# Side-chain choices in a minibinder for a Rieske domain

The binder covers a surface of strands and loops on a Rieske domain-containing protein from Aspergillaceae, where hydrophobic side chains lie among polar and charged ones.

Target sequence: MNPFTRATAAWHLVGLASEFPSIDDDNRIVPRCKAFNIPKTNGAIEPVEDIDLPGELKDQVLVFKYKGKYHAIDHQCPHSSFPLSRGNLFDIEDFGIVLSAGLTCPKHGWSFDIFSGRADRGNYTLKVWEVQLRDSSAPESTDQEVWL

Starting binder: NEVERINEKIKMLWLMLRNLSKKFGGNGEIFREFRRRARERYRELKREGRSSRENLLRVHAETLIEVAMKYAYVADDPEEFRRRLRELQ

Here is the predicted structure of the unmutated complex.
Amino acid sequence: MNPFTRATAAWHLVGLASEFPSIDDDNRIVPRCKAFNIPKTNGAIEPVEDIDLPGELKDQVLVFKYKGKYHAIDHQCPHSSFPLSRGNLFDIEDFGIVLSAGLTCPKHGWSFDIFSGRADRGNYTLKVWEVQLRDSSAPESTDQEVWL
Amino acid sequence: NEVERINEKIKMLWLMLRNLSKKFGGNGEIFREFRRRARERYRELKREGRSSRENLLRVHAETLIEVAMKYAYVADDPEEFRRRLRELQ
């Protein structure tokens, strides 16, 4: 496997870090998340203007920051096609140590690890997208760029 | 590496046990039983001079499986749940 294959993959700028306030104590993600339509070809990523009216969920990615970490996941629940922006976040923790984080889809109560995409039941896997933070190209900016 | 493999197993088992906990009433009783059992086993490992990170993680995962197996009857599909637990052993 060529280690530079990922470096040449198409990356999309989705916004500045300051545009993604951290979800820390609120287990609902809608108010602080953004969604983006991913082009099937070498087109530009398109933001969803109204998360409550997202349109077609296929090829749509949900981007948010949970307890300081950025996540990008398919907007569409892999089990039920329900919008995961309606889901509830939680920590996967034991003995006071946070191990990971999860998201419960409200349609049928399936939960997914948002780092690995693995589900608590069945054979469905949630697609988790890689997120990169890059220094701003603007020389005096302290805000980072969020890339998907 | 073996530590990373056990850690991934623990995350999965925890998520599965949370599923049972929600079905059992969500009052934390199942997780309290897990933690009590795990602490007893950690103390045993320490007394035996075998409390390496890897051994602690193995006991952690084994305890999750045992408690999840005890309460598997609560799952929506207990046979499927037990099968997944056996695959993680």

Every structure and binding outcome here is computed rather than measured. Each variant adds one mutation to the best design so far, initially the starting binder. Mutated residues are always the binder's; since it has 89 residues, higher numbers always belong to the target.

## p.Leu88Val

Problem. Leu88, in helix 4, grazes target Arg118. Does valine weaken binding?

Solution. Yes, predicted binding weakens. Val88 makes no lasting target contact, and binder Met12 loses its packing against Asp120, so the effect may be indirect.

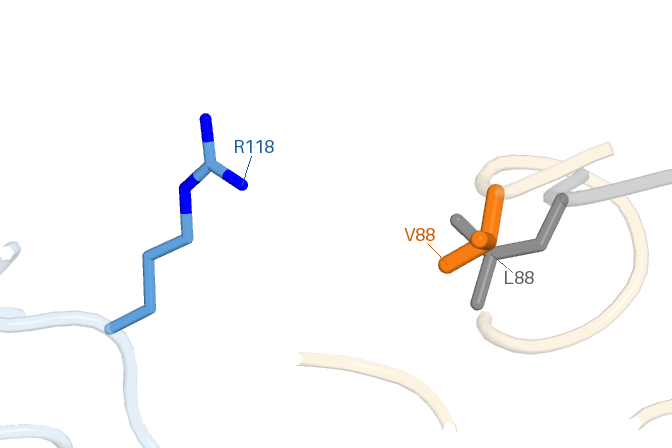
p.Leu88Val near target Arg118, with the old side chain gray, the new one orange and the target blue. Dashes in these pictures mark polar contacts in a single prediction; the text follows the consensus of the predictions, so the two can differ.

## p.Phe34Tyr

Problem. Phe34, in helix 2, rests against target Asp94 and Phe95. Would you expect tyrosine to help the binder engage?

Solution. Yes, it is predicted to help greatly and is carried forward. Tyr34 keeps both contacts and hydrogen-bonds to Asp94, while binder Arg18 gains a hydrogen bond to Thr104. Pairing a hydroxyl with the carboxylate probably explains the gain.

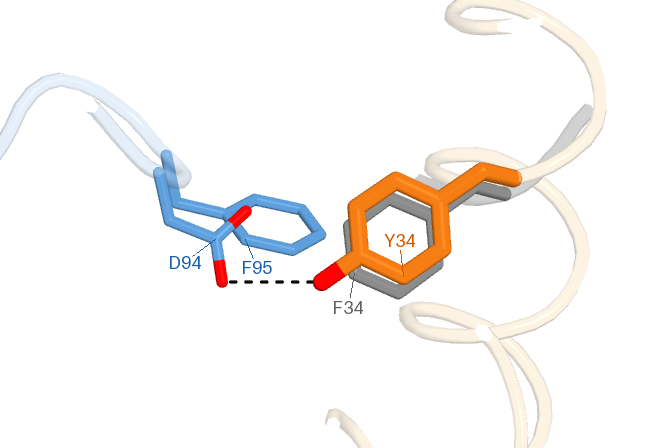
p.Phe34Tyr beside target Asp94 and Phe95.

## p.Arg18Ala

Problem. Arg18, in helix 1, lies against target Phe90 and hydrogen-bonds to Thr104 and Ser111. State how alanine alters the interaction.

Solution. The predicted interaction is greatly diminished, and the binder cannot be placed reliably. Alanine presumably lacks the reach and hydrogen-bond donors needed here.

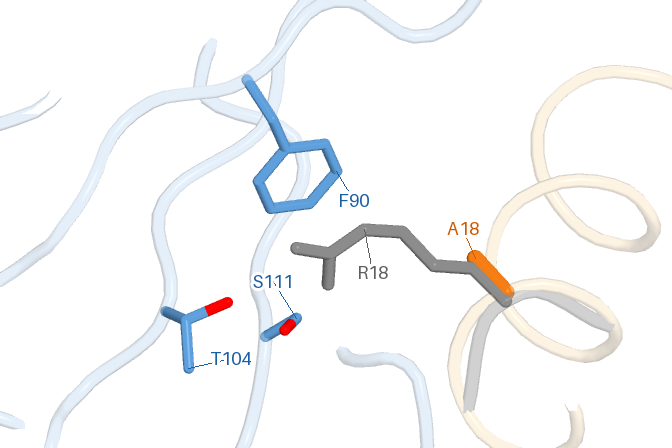
p.Arg18Ala overlaid on the earlier pose, with target Phe90, Thr104 and Ser111.

## p.Arg84Asn

Problem. Arg84, in helix 4, hydrogen-bonds to the backbone of target Ala119 and Asp120 and leans on Arg121. Evaluate asparagine: better binder, worse binder, or equivalent?

Solution. A far worse binder is predicted. Asn84 only brushes Arg121 and Gly122, apparently too short to bond to that backbone. Binder Tyr34 and Arg39 also lose contact with Phe95, and binder His60 loses its hydrogen bond to Asp94.

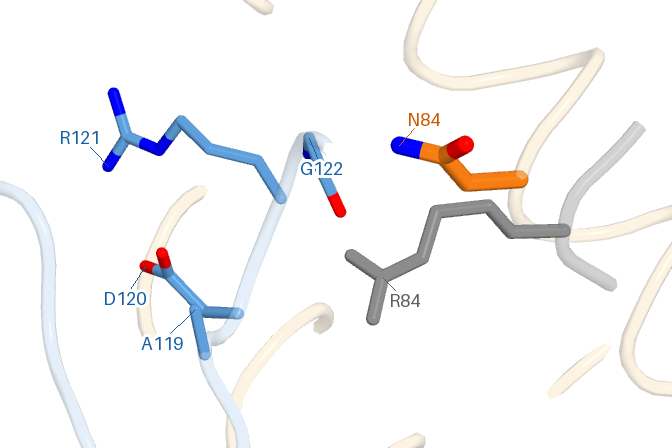
p.Arg84Asn beside target Ala119 through Gly122.

## p.Arg84Gln

Problem. Is glutamine tolerated without loss of affinity in place of the same backbone-binding Arg84?

Solution. No, predicted affinity falls sharply. Gln84 also just skims Arg121 and Gly122. Slightly more length than asparagine is insufficient, suggesting that this loop needs arginine's reach and guanidinium group.

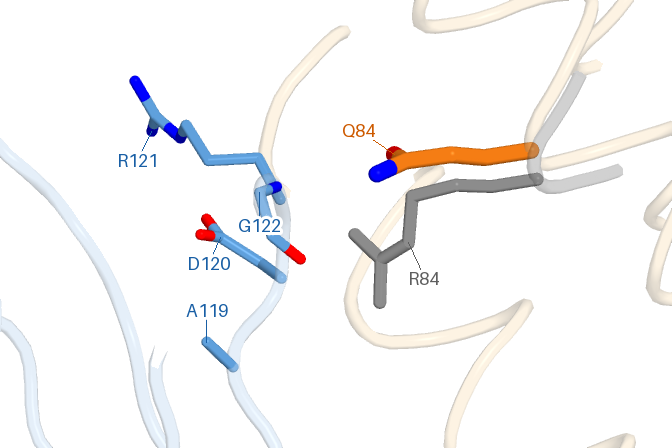
p.Arg84Gln beside target Ala119 through Gly122.

## p.Asn19Tyr

Problem. Asn19, in helix 1, touches target Asp120 and hydrogen-bonds to Arg121. Can you tell whether tyrosine damages the interface?

Solution. It is predicted to benefit binding and is carried forward. Tyr19 gives up the hydrogen bond but packs against both residues, and binder Lys23 no longer sits near the like-charged Arg121. Broader packing and reduced repulsion may both contribute.

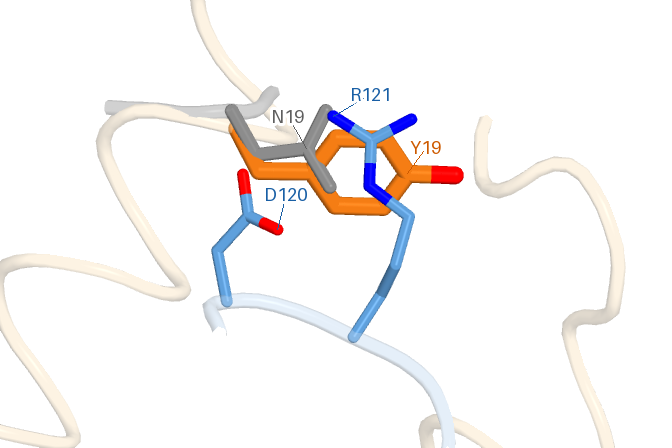
p.Asn19Tyr beside target Asp120 and Arg121.

## p.Leu15His

Problem. Leu15, in helix 1, nestles against target Phe90, Ile92 and Asp120. Does histidine weaken binding?

Solution. Yes, modelled binding is far weaker, and no dependable arrangement emerges. A flat, polar ring probably suits this largely hydrophobic spot poorly.

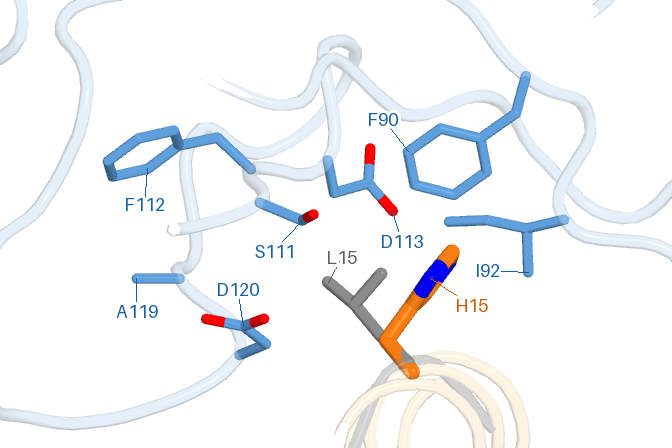
p.Leu15His overlaid on the earlier pose, with target residues including Phe90, Ile92 and Asp120.

## p.Tyr34Lys

Problem. Tyr34 hydrogen-bonds to target Asp94 and packs against it and Phe95. Would you expect lysine to help?

Solution. No, predicted engagement seems unaffected, so tyrosine stays. Lys34 trades those contacts for a salt bridge to Asp94. Among other shifts, Phe95 exchanges binder Arg35 and Ala38 for binder Ile10 and Leu57, and binder His60 loses its hydrogen bond. Either kind of polar partner appears to satisfy Asp94.

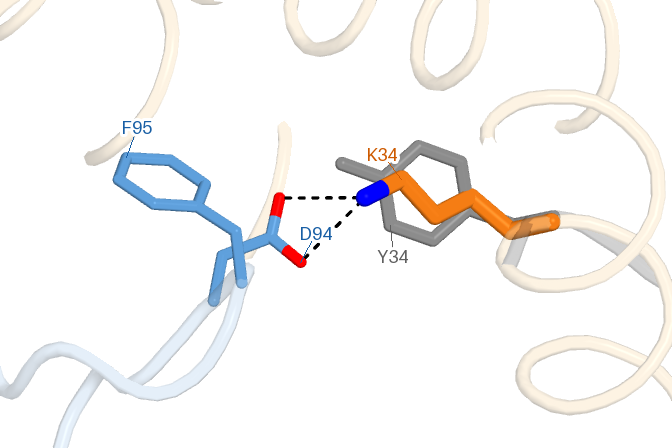
p.Tyr34Lys beside target Asp94 and Phe95.

## p.Lys11Arg

Problem. Lys11, in helix 1, lies along target Leu99 and Ser100. State how arginine alters the interaction.

Solution. The computed interaction is greatly diminished. Arg11 keeps both contacts, but Asp94 now pairs with binder Trp14 and Arg35 instead of binder Tyr34, and Trp14 loses its bond to the Glu93 backbone. The bulkier tip may force this rearrangement despite the conserved charge.

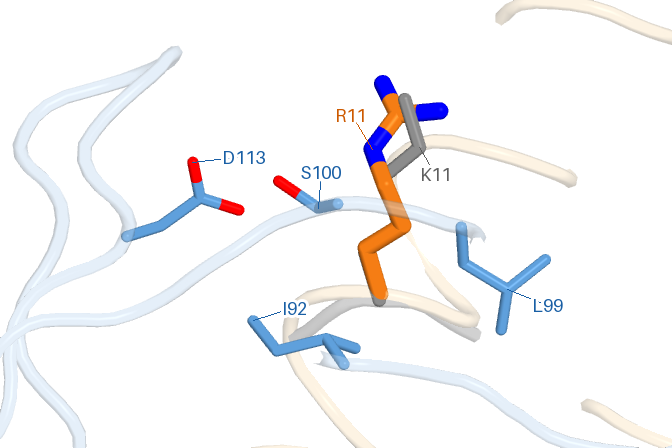
p.Lys11Arg among target Ile92, Leu99, Ser100 and Asp113.

## p.Trp14Leu

Problem. Trp14, in helix 1, covers target Ile92, Glu93 and Asp94 and hydrogen-bonds to the Glu93 backbone. Is leucine tolerated without loss of affinity?

Solution. Yes, predicted affinity even improves, and the mutation is carried forward. Leu14 touches Ile92 and Asp94 and makes no hydrogen bond. The contacts alone do not explain the gain; perhaps a smaller side chain fits more easily.

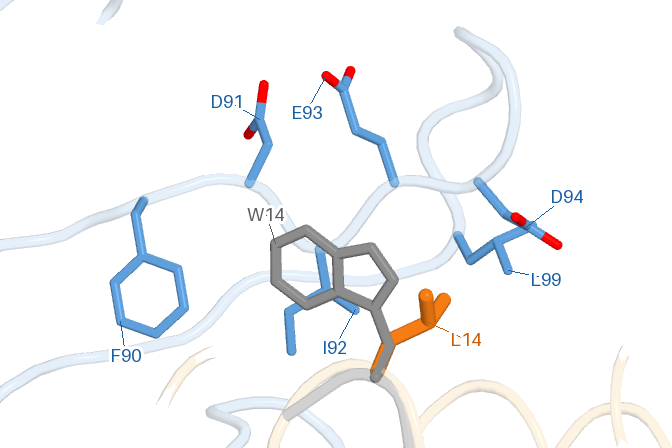
p.Trp14Leu beside target Phe90 through Asp94 and Leu99.

## p.Lys22Gln

Problem. Lys22, in helix 1, lightly brushes target Thr104 and Gly109. Evaluate glutamine: better, worse, or equivalent?

Solution. Roughly equivalent in the prediction, so lysine stays. Gln22 has no persistent target contact, suggesting that this peripheral position contributes little.

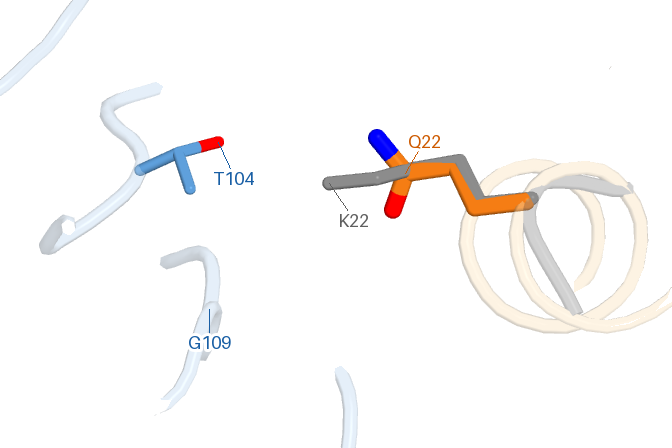
p.Lys22Gln near target Thr104 and Gly109.

## p.Ala38Glu

Problem. Ala38, in helix 2, touches target Phe95. Can you tell whether glutamate damages the interface?

Solution. Binding is predicted to hold without improving, so alanine stays. Glu38 still meets Phe95, and binder Leu15 gains contact with Ile92. Glutamate's methylene groups may stand in for alanine's methyl.

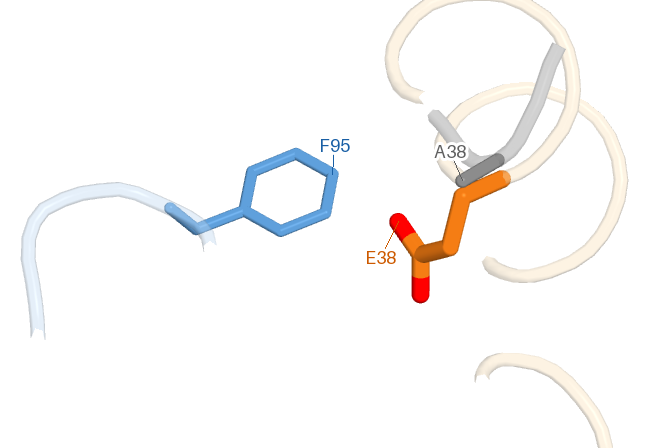
p.Ala38Glu beside target Phe95.

## p.Lys11Tyr

Problem. Lys11 still rests on target Leu99 and Ser100. Does tyrosine weaken binding?

Solution. Yes, computed binding weakens. Tyr11 touches the same residues, so the contacts offer no explanation. Together with the arginine variant, this suggests a preference for a slender side chain.

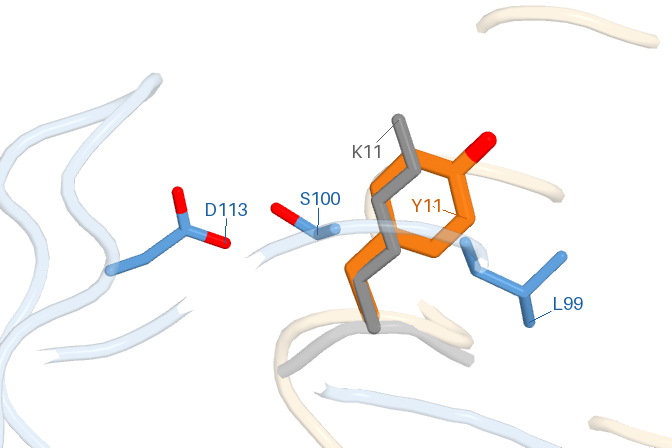
p.Lys11Tyr beside target Leu99, Ser100 and Asp113.

## p.Tyr19Ile

Problem. Tyr19 lies against target Asp120 and Arg121. Would you expect isoleucine to help?

Solution. No, it is expected to hinder engagement severely, and the binder's placement becomes uncertain. Asparagine and tyrosine both have polar ends and an unbranched beta carbon; isoleucine has neither, which may suit this charged loop poorly.

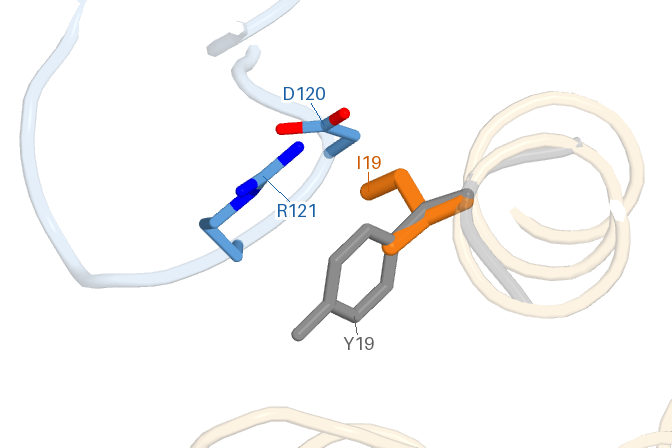
p.Tyr19Ile overlaid on the earlier pose, with target Asp120 and Arg121.

## p.Arg35Lys

Problem. Arg35, in helix 2, flanks target Phe95. State how lysine alters the interaction.

Solution. It leaves the predicted interaction essentially unaltered, so arginine stays. Lys35 keeps the contact, and binder Leu15 picks up Phe112. Either aliphatic stem can probably cushion Phe95.

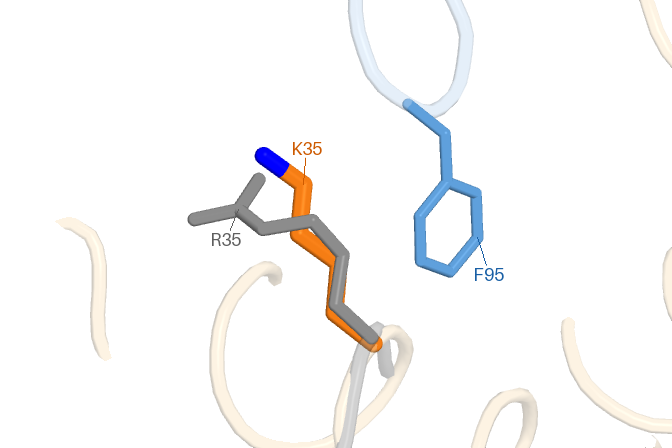
p.Arg35Lys beside target Phe95.

## p.Arg18Gly

Problem. Arg18 now contacts target Phe90 and hydrogen-bonds to Ser111. Evaluate glycine: better, worse, or equivalent?

Solution. A far worse binder is predicted. Gly18 scarcely reaches Phe90 and Asp91, and the binder shifts: its Lys11 leaves Leu99 and Ser100 for the like-charged Arg118. Taken with the alanine variant, this suggests that Arg18 anchors the pose. Glycine may also loosen the helix.

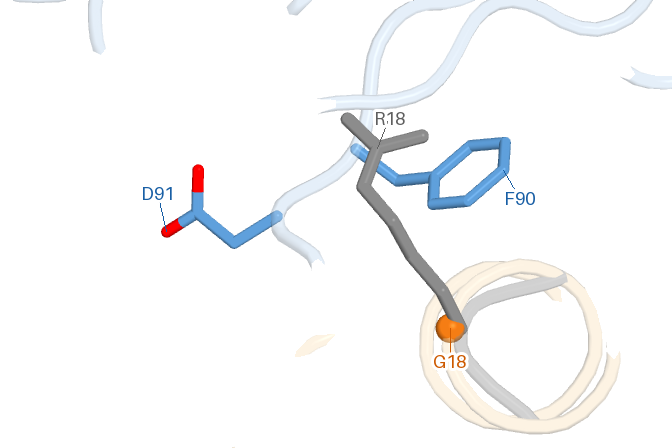
p.Arg18Gly with target Phe90 and Asp91, the old binder overlaid on the new pose.

## p.Glu8Arg

Problem. Glu8, in helix 1, has no regular partner on the target. Is arginine tolerated without loss of affinity?

Solution. Yes, predicted affinity is about unchanged, and glutamate stays. Arg8 finds no lasting partner either, which likely explains why reversing the charge matters little.

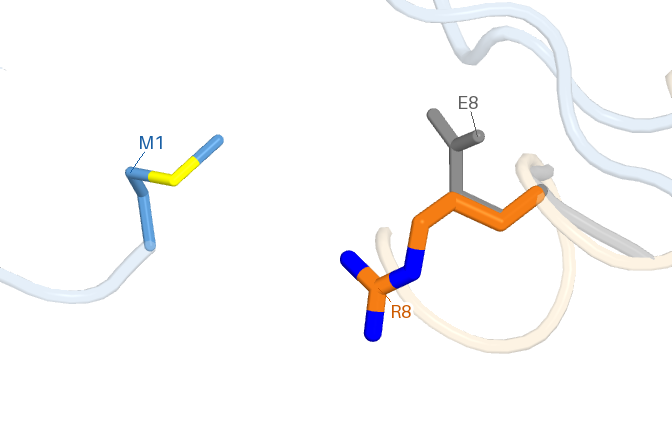
p.Glu8Arg shown with target Met1.

## p.Leu15Val

Problem. Leu15 now sits against target Phe90 and Asp120. Can you tell whether valine damages the interface?

Solution. Yes, predicted binding suffers badly, with no trustworthy placement of the binder. Since both histidine and hydrophobic valine fare poorly, leucine's length and shape probably matter as well as its nonpolar character.

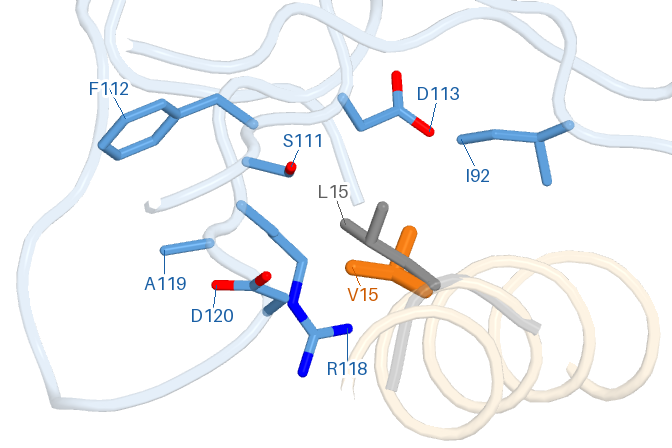
p.Leu15Val overlaid on the earlier pose, with target residues including Ile92, Phe112 and Asp120.

## The resulting design

The best design overall carries p.Trp14Leu + p.Asn19Tyr + p.Phe34Tyr. It is predicted to bind far better than the starting binder, with a confidently modelled interface.

Final sequence: NEVERINEKIKMLLLMLRYLSKKFGGNGEIFREYRRRARERYRELKREGRSSRENLLRVHAETLIEVAMKYAYVADDPEEFRRRLRELQ

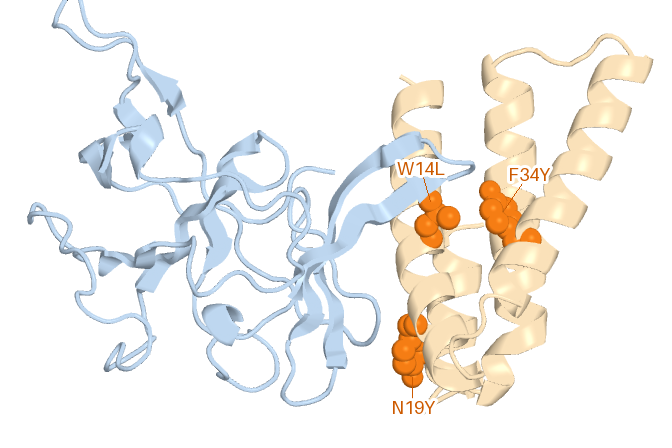
The final complex, with the target pale blue, the binder pale orange and the mutated side chains as orange spheres.

## What this target wants from a binder

The predictions favor two arginine anchors on the binder: Arg18 against target Phe90 and Ser111, and Arg84 reaching the backbone of Ala119 and Asp120. Along helix 1, they favor slender lysine at 11, leucine at 14 and 15, and tyrosine at 19 against Asp120 and Arg121. Position 34 does best with a polar partner for target Asp94, either tyrosine or lysine. In the final model, binder His60 also bonds to Asp94 and joins binder positions 34, 35, 38 and 39 around Phe95.

Positions 8, 22, 35 and 38 tolerate the mutations tried. The predictions argue against shortening either arginine anchor, adding bulk at 11, or using histidine or valine at 15, isoleucine at 19 or valine at 88.